Q: The target is an SprT-like domain-containing protein from Acidobacteriota.

Its sequence is: MTKAALKHHRQRVRRALEYVKKRLKLDHEFVVVAGEPKEQFGLLDIQRSDRGTEDKKTWIVTFDADLVAGETMQALRRHAFHEMLHALTWPLFDETEAAIRRIPDSRVRQEVLSRALDARENIVYDLERKVGPLAFPHLPWNEP

The starting nanobody is: EVQLVESGGGLVQAGGSLRLSCVASGITHNFYNAAWYRQPPGNERDWVATIHYSYTYYADSVKGRFTVSRDNAKNTLYLQMNSLEPEDTATYYCWDKNLNIWGQGTLVTVSS

Folding the sequences together gives this model.
């Protein structure tokens, strides 16, 4: 993928995130970056910046350039909403993960982490399915 | 230590089908963020398919022939492979993003 095409798709992702941010009246700030080919396994992935500031509102959104190139703007907006739900639920998971890290038995720690990740996914999935069509009725909620 | 275990590989004629499975040993785990990779003989590991929540993504070489899915009741990740070609011959690996662990691989051989 050319440098110009990569810049174009980065901007499409940024526009999708800003669309969701504006509609939901959020104040999250995004840094949008292309993912490393072998380490990015989804269309979009959001993570909190770990720069050690007291302001935890800066978010790194990594995108897969080849997958994004194949998506419509409306599909990107749907995916951006999904990632915003992860950002909105992040403070709870952050505290949960911190507690899990203190479990000394590796097998117990991994099992509790797996159950916590399942719960987070279920909440995000449920919110996306129920709130997405209400907040963004024109997005393609019934398509993969 | 938790491990991913793939199964369902084997020898199949061109045009045939196989279904691969992946489970997390020793724990109950749902595969919300997971992927399949393959390593053809003498080559690097290539991405095949990803499942991310309710979304699925495929490499161009397998799109329309392969389907990734999960079954939460069985805590299993699947890769359904149809219309297999000799070029699909590889060791197939599952990877779980949330646990950040790889499986040991299962060999698929597609004969002419």
């Amino acid at each position: 993928m050319t440098k110009a095409a990569l810049k174009h798709h980065r901007q499409r992702v940024r526009r999708a995130l800003e669309y969701v941010k504006k509609r939901l009246k959020l104040d999250h700030e995004f840094v949008v970056v292309a993912g490393e080919p072998k380490e990015q396994f989804g269309l979009l992935d959001i993570q909190r910046s770990d720069r050690g500031t007291e302001d935890k509102k800066t978010w790194i959104v990594t995108f897969d350039a080849d997958l994004v190139a194949g998506e419509t703007m409306q599909a990107l907006r749907r995916h951006a909403f999904h990632e915003m739900l992860h950002a909105l639920t992040w403070p709870l998971f952050d505290e949960t993960e911190a507690a899990i890290r203190r479990i000394p038995d590796s097998r117990v720690r991994q099992e509790v982490l797996s159950r916590a990740l399942d719960a987070r996914e279920n909440i995000v999935y449920d919110l996306e399915r129920k709130v997405g069509p209400l907040a963004f009725p024109h997005l393609p909620w019934n398509e993969p | 230590e938790v491990q991913l275990v793939e199964s369902g590989g084997g020898l199949v004629q061109a045009g045939g089908s196989l279904r691969l499975s992946c489970v997390a040993s020793g724990i109950t785990h749902n595969f919300y963020n997971a992927a399949w990779y393959r390593q053809p003989p003498g080559n690097e590991r290539d991405w095949v398919a990803t499942i991310h929540y309710s979304y699925t993504y495929y490499a161009d070489s397998v799109k329309g022939r392969f389907t990734v899915s999960r079954d939460n009741a069985k805590n299993t990740l699947y890769l359904q492979m149809n219309s297999l070609e000799p070029e699909d011959t590889a060791t197939y690996y599952c990877w779980d993003k949330n646990l950040n662990i790889w499986g040991q691989g299962t060999l698929v051989t597609v004969s002419s």

A: Every structure and binding effect here is a computed estimate that experiments would have to confirm.

Q: With residues numbered sequentially along each chain, and the starting nanobody as the template, what does Y53F+Y57L in CDR2 do?

A: Predicted binding is weaker. In the template, Y53 rests against the target's H82 and hydrogen-bonds to its E121, while Y57 covers the target's G42, L43 and L67. Phenylalanine keeps the ring but lacks the hydroxyl, and leucine offers a smaller, nonaromatic surface. The mutant cannot be placed reliably on the target, so its new contacts are unknown.

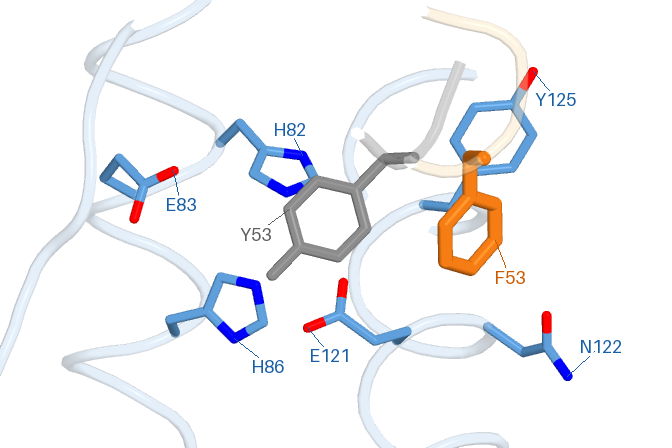
Y53F is shown near the target's H82, E83 and E121, with the old side chain gray, the new one orange and target residues blue. Throughout, dashed lines are the polar contacts of just the one model drawn; the text counts only contacts that most of the models share.

Q: What about T28L+H52F+N98Y, with a replacement in each CDR?

A: This mutant underperforms the template in silico. The backbone of T28 hydrogen-bonds to the target's S114, H52 only grazes the target's L44 and E83, and N98 lies against its L117. All three replacements add bulk and hydrophobic surface, which could crowd the interface, but there is no dependable model of the complex to show it.

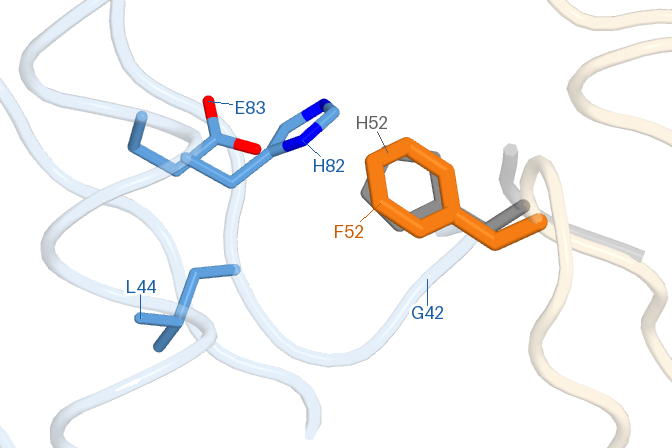
H52F is shown with the target's G42, L44, H82 and E83.

Q: Suppose Y53F is paired with a polar residue at 57, as Y53F+Y57Q?

A: The modelled interaction gets weaker. Glutamine puts a flexible amide where the ring of Y57 meets the target's nonpolar L43 and L67, plausibly a poor match. The binding position is again uncertain, and since both mutants that change 57 so far also carry Y53F, the two positions cannot be separated.

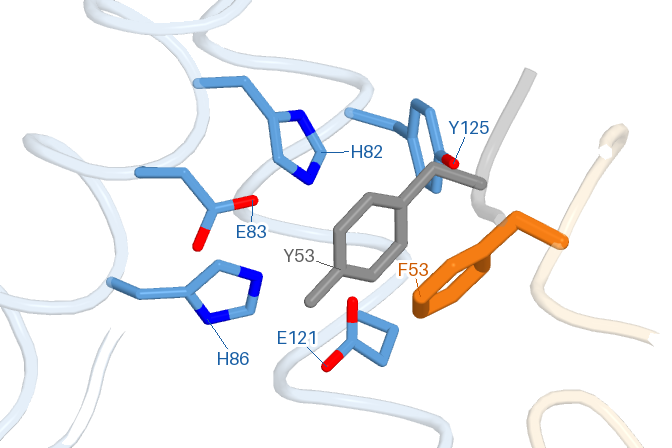
Y53F is shown beside the target's H82, E83, H86, E121 and Y125.

Q: How does I27L+Y32Q in CDR1 fare?

A: It is expected to hurt binding. The template's I27 leans on the target's E111, and Y32 spreads over D118, E121 and N122 of the same target helix, hydrogen-bonding to N122. Leucine shifts a branch point, while glutamine gives up a flat ring. The lost ring may matter, but the mutant has no trustworthy placement to check that against.

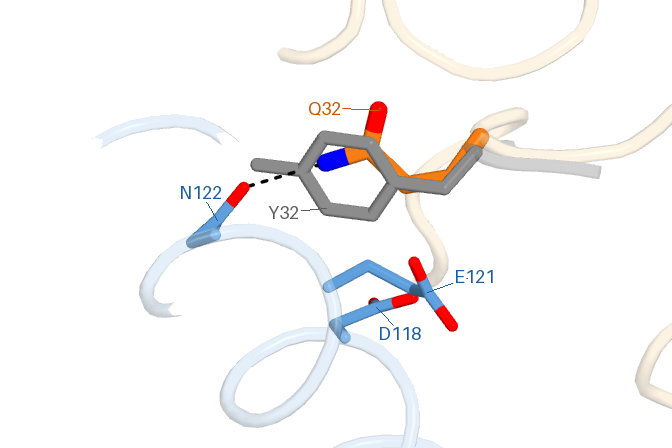
Y32Q is shown with the target's D118, E121 and N122.

Q: And H52Y by itself?

A: Predicted binding is about the same, so the template stays. H52 makes only glancing contact with the target's L44 and E83, so there may be little to lose. Tyrosine is longer and could reach a polar partner, but the prediction leaves its position unresolved.

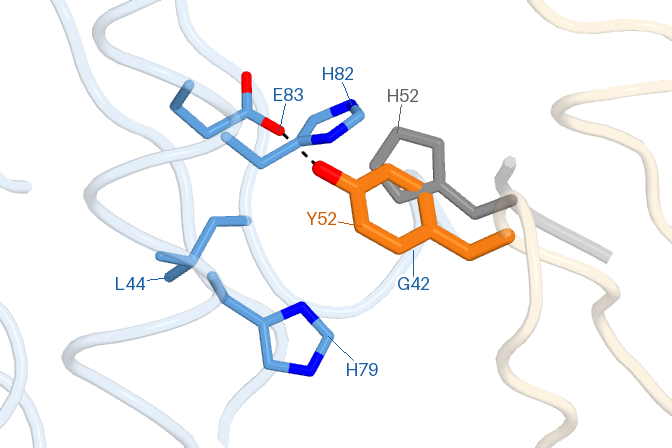
H52Y is shown among the target's G42, L44, H79, H82 and E83.

Q: What happens with T50D+W95F?

A: The pair underperforms in silico. T50 in CDR2 and W95 in CDR3 both touch F41, an aromatic residue on a target loop. Aspartate would bring a charge next to that ring, and phenylalanine would cover less of it than tryptophan does. Either could be costly, though both ideas are inferences, since the mutant's fit is uncertain.

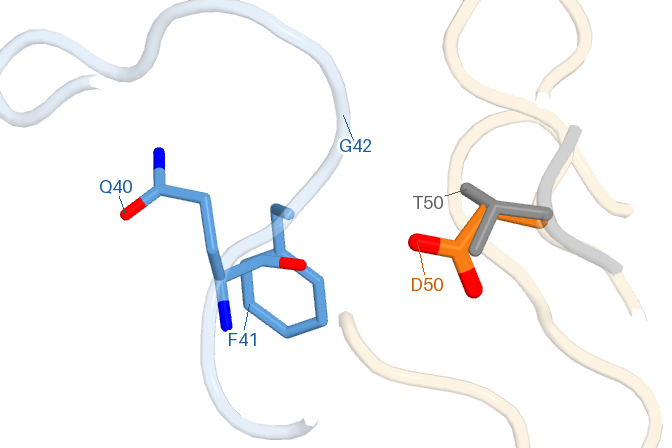
T50D is shown next to the target's Q40, F41 and G42.

Q: How about Y55N+Y57T in CDR2?

A: Predicted binding is weaker. Y55 hydrogen-bonds to the target's R78 and E128 and lies against its R78, H79 and P144, while Y57 covers the patch around the target's L43. Asparagine and threonine can still form hydrogen bonds, but they are probably too short to span these surfaces. No reliable arrangement emerges to confirm that.

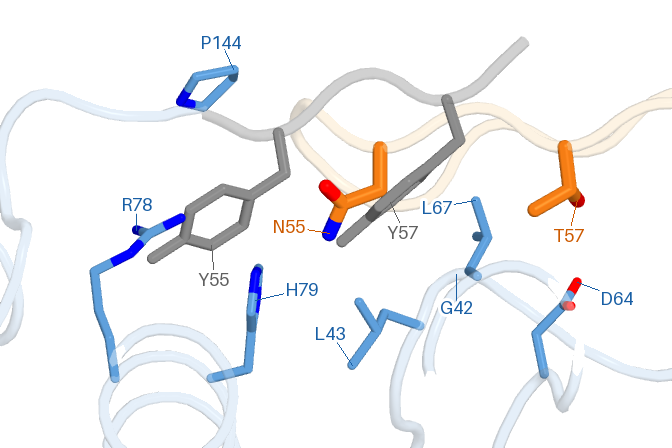
Y55N and Y57T are shown with target residues including L43, L67, R78, H79 and P144.

Q: What do the tryptophans of T50W+N98W do?

A: They are expected to hurt. The template has compact residues here, with T50 against the target's F41 and N98 against its L117. Hydrophobic neighbors can suit tryptophan, but only where its double ring has room. Crowding at either site is possible, although the modelled complex is too doubtful to locate a clash.

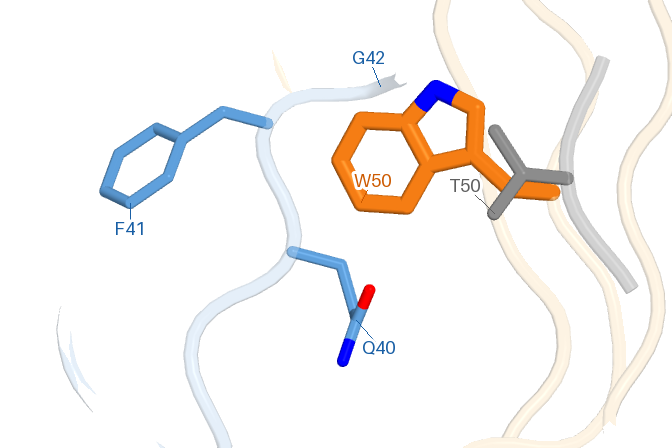
T50W is shown beside the target's Q40, F41 and G42.

Q: What is the outcome for Y53R+W95M?

A: The modelled interaction gets weaker. Arginine could in principle pair with the target's E121, the hydrogen-bond partner of Y53, but no credible binding position supports such a salt bridge. Methionine, meanwhile, replaces the broad ring that W95 presents to the target's F41 with a narrow, flexible chain. The cost could come from either replacement.

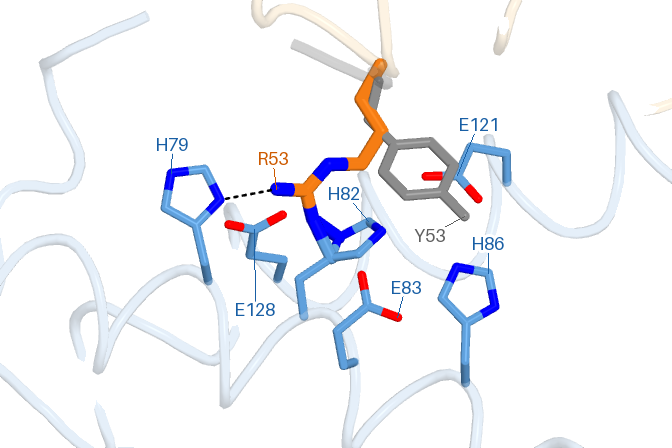
Y53R is shown with target residues including H82, E83, E121 and E128.

Q: And I27P alone?

A: Predicted binding is weaker. I27 sits against the target's E111, just ahead of T28 and H29, which both hydrogen-bond to the target's S114. Proline shortens the side chain and restricts the backbone, so it may lose that contact or bend this stretch of CDR1. The mutant's placement is too uncertain to tell which.

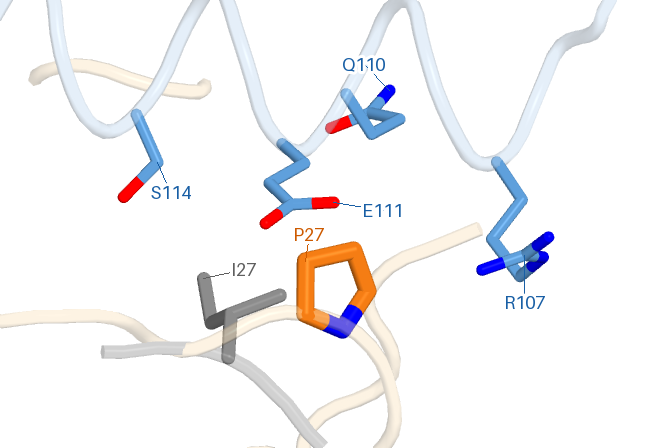
I27P is shown near the target's R107, Q110, E111 and S114.

Q: What comes of T28S+Y32H+Y53S?

A: Predicted binding is much stronger, and this mutant becomes the template. S28 keeps the backbone hydrogen bond to the target's S114 and adds one to its E111. H32 still lies over the target's D118 and E121, but hydrogen-bonds to D118 where Y32 bonded to N122. S53 only brushes the target's H82 and E121, giving up the tyrosine's hydrogen bond.

Elsewhere, the backbone of the binder's S25 bonds to the target's R107, H29 settles against the target's S114, and H52 meets its F41, while Y55 loses its hold on the target's R78. All three replacements are smaller, which may let the loops seat more comfortably, but none can be credited individually.

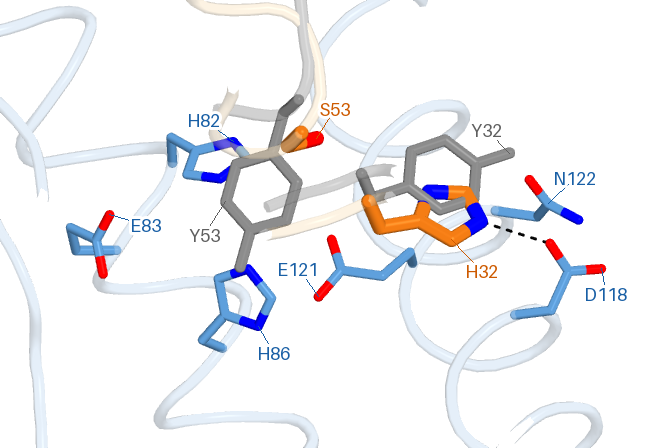
Y32H and Y53S are shown with the target's H82, E83, H86, D118, E121 and N122.

Q: On that template, what does N30Q in CDR1 do?

A: The modelled interaction gets stronger, and Q30 is carried forward. N30 touches the target's D118 and hydrogen-bonds to it. Q30 keeps the contact, now with a backbone hydrogen bond, and also bonds to the target's N122, presumably because it is one carbon longer. The binder's H32 switches its hydrogen bond from D118 to N122, and Y55 regains the target's R78, though H29 fits less closely against the target's S114. The benefit may lie in this wider adjustment as much as in the new bond.

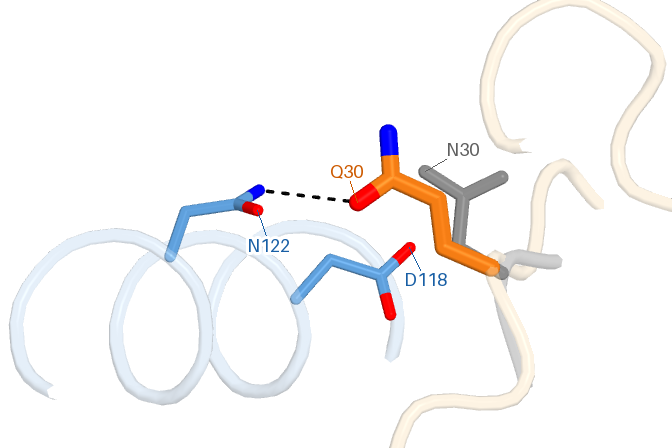
N30Q is shown with the target's D118 and N122.

Q: What about N100K in CDR3?

A: Predicted binding is essentially unchanged, and the template keeps N100. Neither asparagine nor lysine makes a lasting contact with the target here, so the added charge appears to have no partner. The binder's H52 loses its contact with the target's F41, without an evident cost.

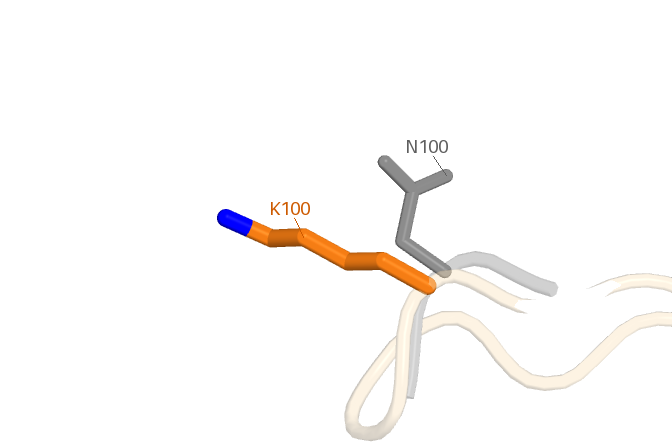
N100K is shown, with no target residue close enough to be drawn.

Q: And T50L?

A: It performs about as well as the template in silico and is not adopted. Leucine keeps threonine's contact with the target's F41 and extends to its G42, while the binder's S28 loses its backbone bond to the target's E111. A medium-sized nonpolar side chain seems to be tolerated beside F41, but the extra contact brings no net gain.

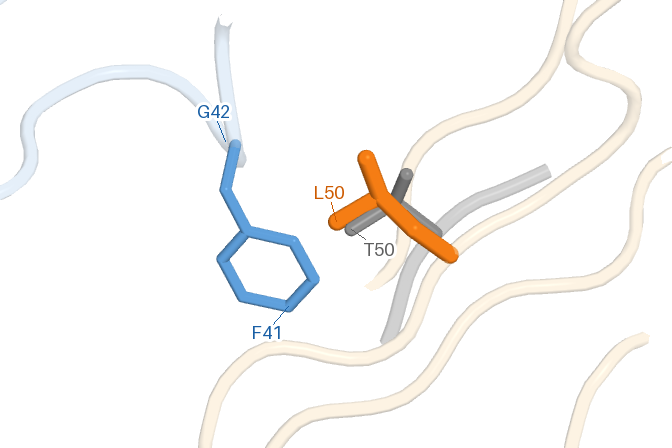
T50L is shown against the target's F41 and G42.

Q: How does Q30K+H52Y compare?

A: It outperforms the template in silico and takes its place. In the outgoing template, H52 touches the target's F41 and hydrogen-bonds to its E83. Y52 keeps a bond to E83 and lays its larger ring against the target's H82 and E83 instead. K30 stays against the target's D118 but loses glutamine's hydrogen bonds to D118 and N122, and it forms no salt bridge despite the opposite charges.

The binder's H32 returns its hydrogen bond from N122 to D118, and L99 gains the target's L113, while a salt bridge from the binder's E44 to the target's K38 disappears. H52Y makes no clear difference in the starting design, so perhaps Y52 benefits from the room left by Y53S. The gain could also come from K30.

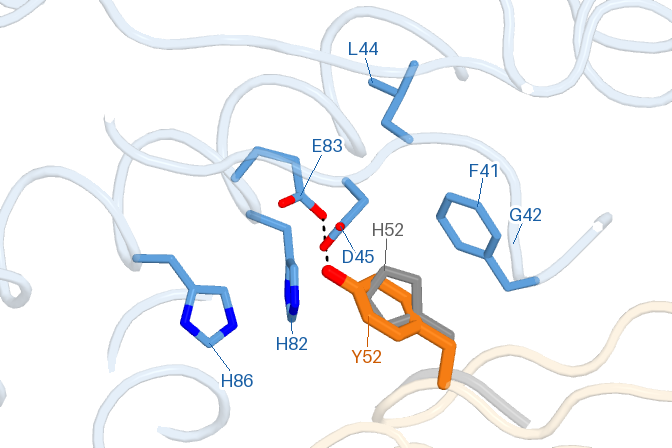
H52Y is shown with target residues including F41, L44, H82, E83 and H86.

Q: What does H32K do to this template?

A: It is expected to hurt, so H32 stays. Like histidine, lysine lies against the target's D118 and E121, and it forms a salt bridge to D118 and a hydrogen bond to the target's N122. However, the binder's N98 loses its hydrogen bond to E121, and Y55 no longer rests against the target's R78. Those losses, or the cost of ordering and partly burying a flexible charged chain, may outweigh the salt bridge.

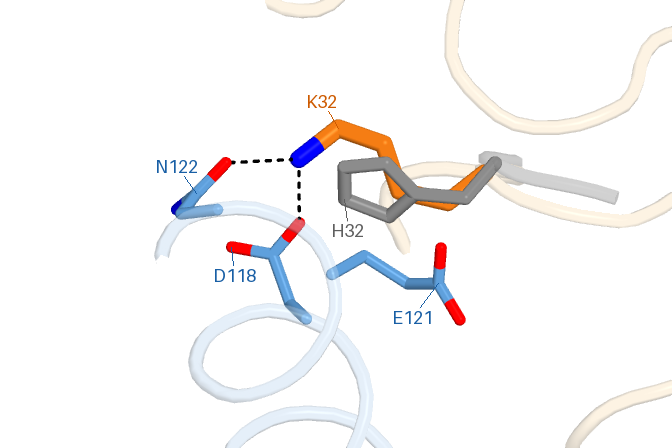
H32K is shown with the target's D118, E121 and N122.

Q: Which design is best overall?

A: It is the one carrying T28S+N30K+Y32H+H52Y+Y53S. Its predicted binding is much stronger than that of the starting nanobody, and its interface is modelled with confidence.

Its sequence is: EVQLVESGGGLVQAGGSLRLSCVASGISHKFHNAAWYRQPPGNERDWVATIYSSYTYYADSVKGRFTVSRDNAKNTLYLQMNSLEPEDTATYYCWDKNLNIWGQGTLVTVSS

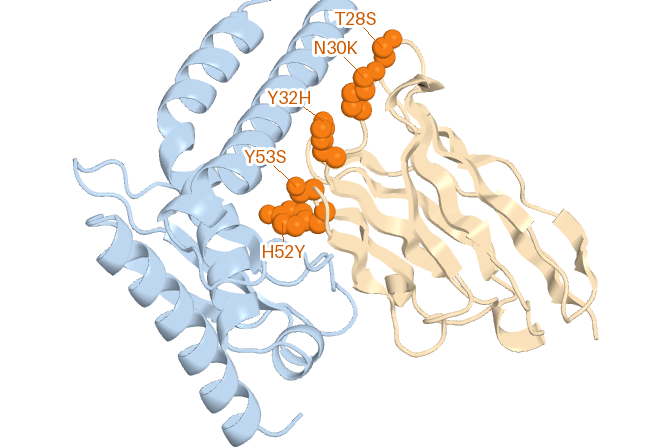
The whole final complex is shown with the target pale blue, the binder pale orange and the side chains that differ from the start as orange spheres.

Q: What does this target want from a binder?

A: Along the target helix from Q110 to E121, the predictions favor a compact polar ring at binder position 32, with histidine bonding to D118, and asparagines at 33 and 98 bonding to E121. The binder's V2, I27, H29, K30 and L99 line the same helix.

In CDR2, they favor tyrosines at 52, 55 and 57, combined with a small serine at 53. Y52 meets the target's H82 and E83, Y55 spans its R78, H79, E128 and P144, and Y57 covers its L43 and L67. The target's F41 is held by W95 and a modest, uncharged residue at 50, either threonine or leucine. Salt bridges join the binder's K97 and D46 to the target's D45 and K38, respectively.

The predictions argue against proline at 27 and lysine at 32. Less firmly, because those replacements come in combinations, they discourage removing the rings at 55, 57 and 95 or placing aspartate or tryptophan at 50. Overall, they favor side chains sized to fit together, and an added contact or salt bridge does not by itself mean stronger predicted binding.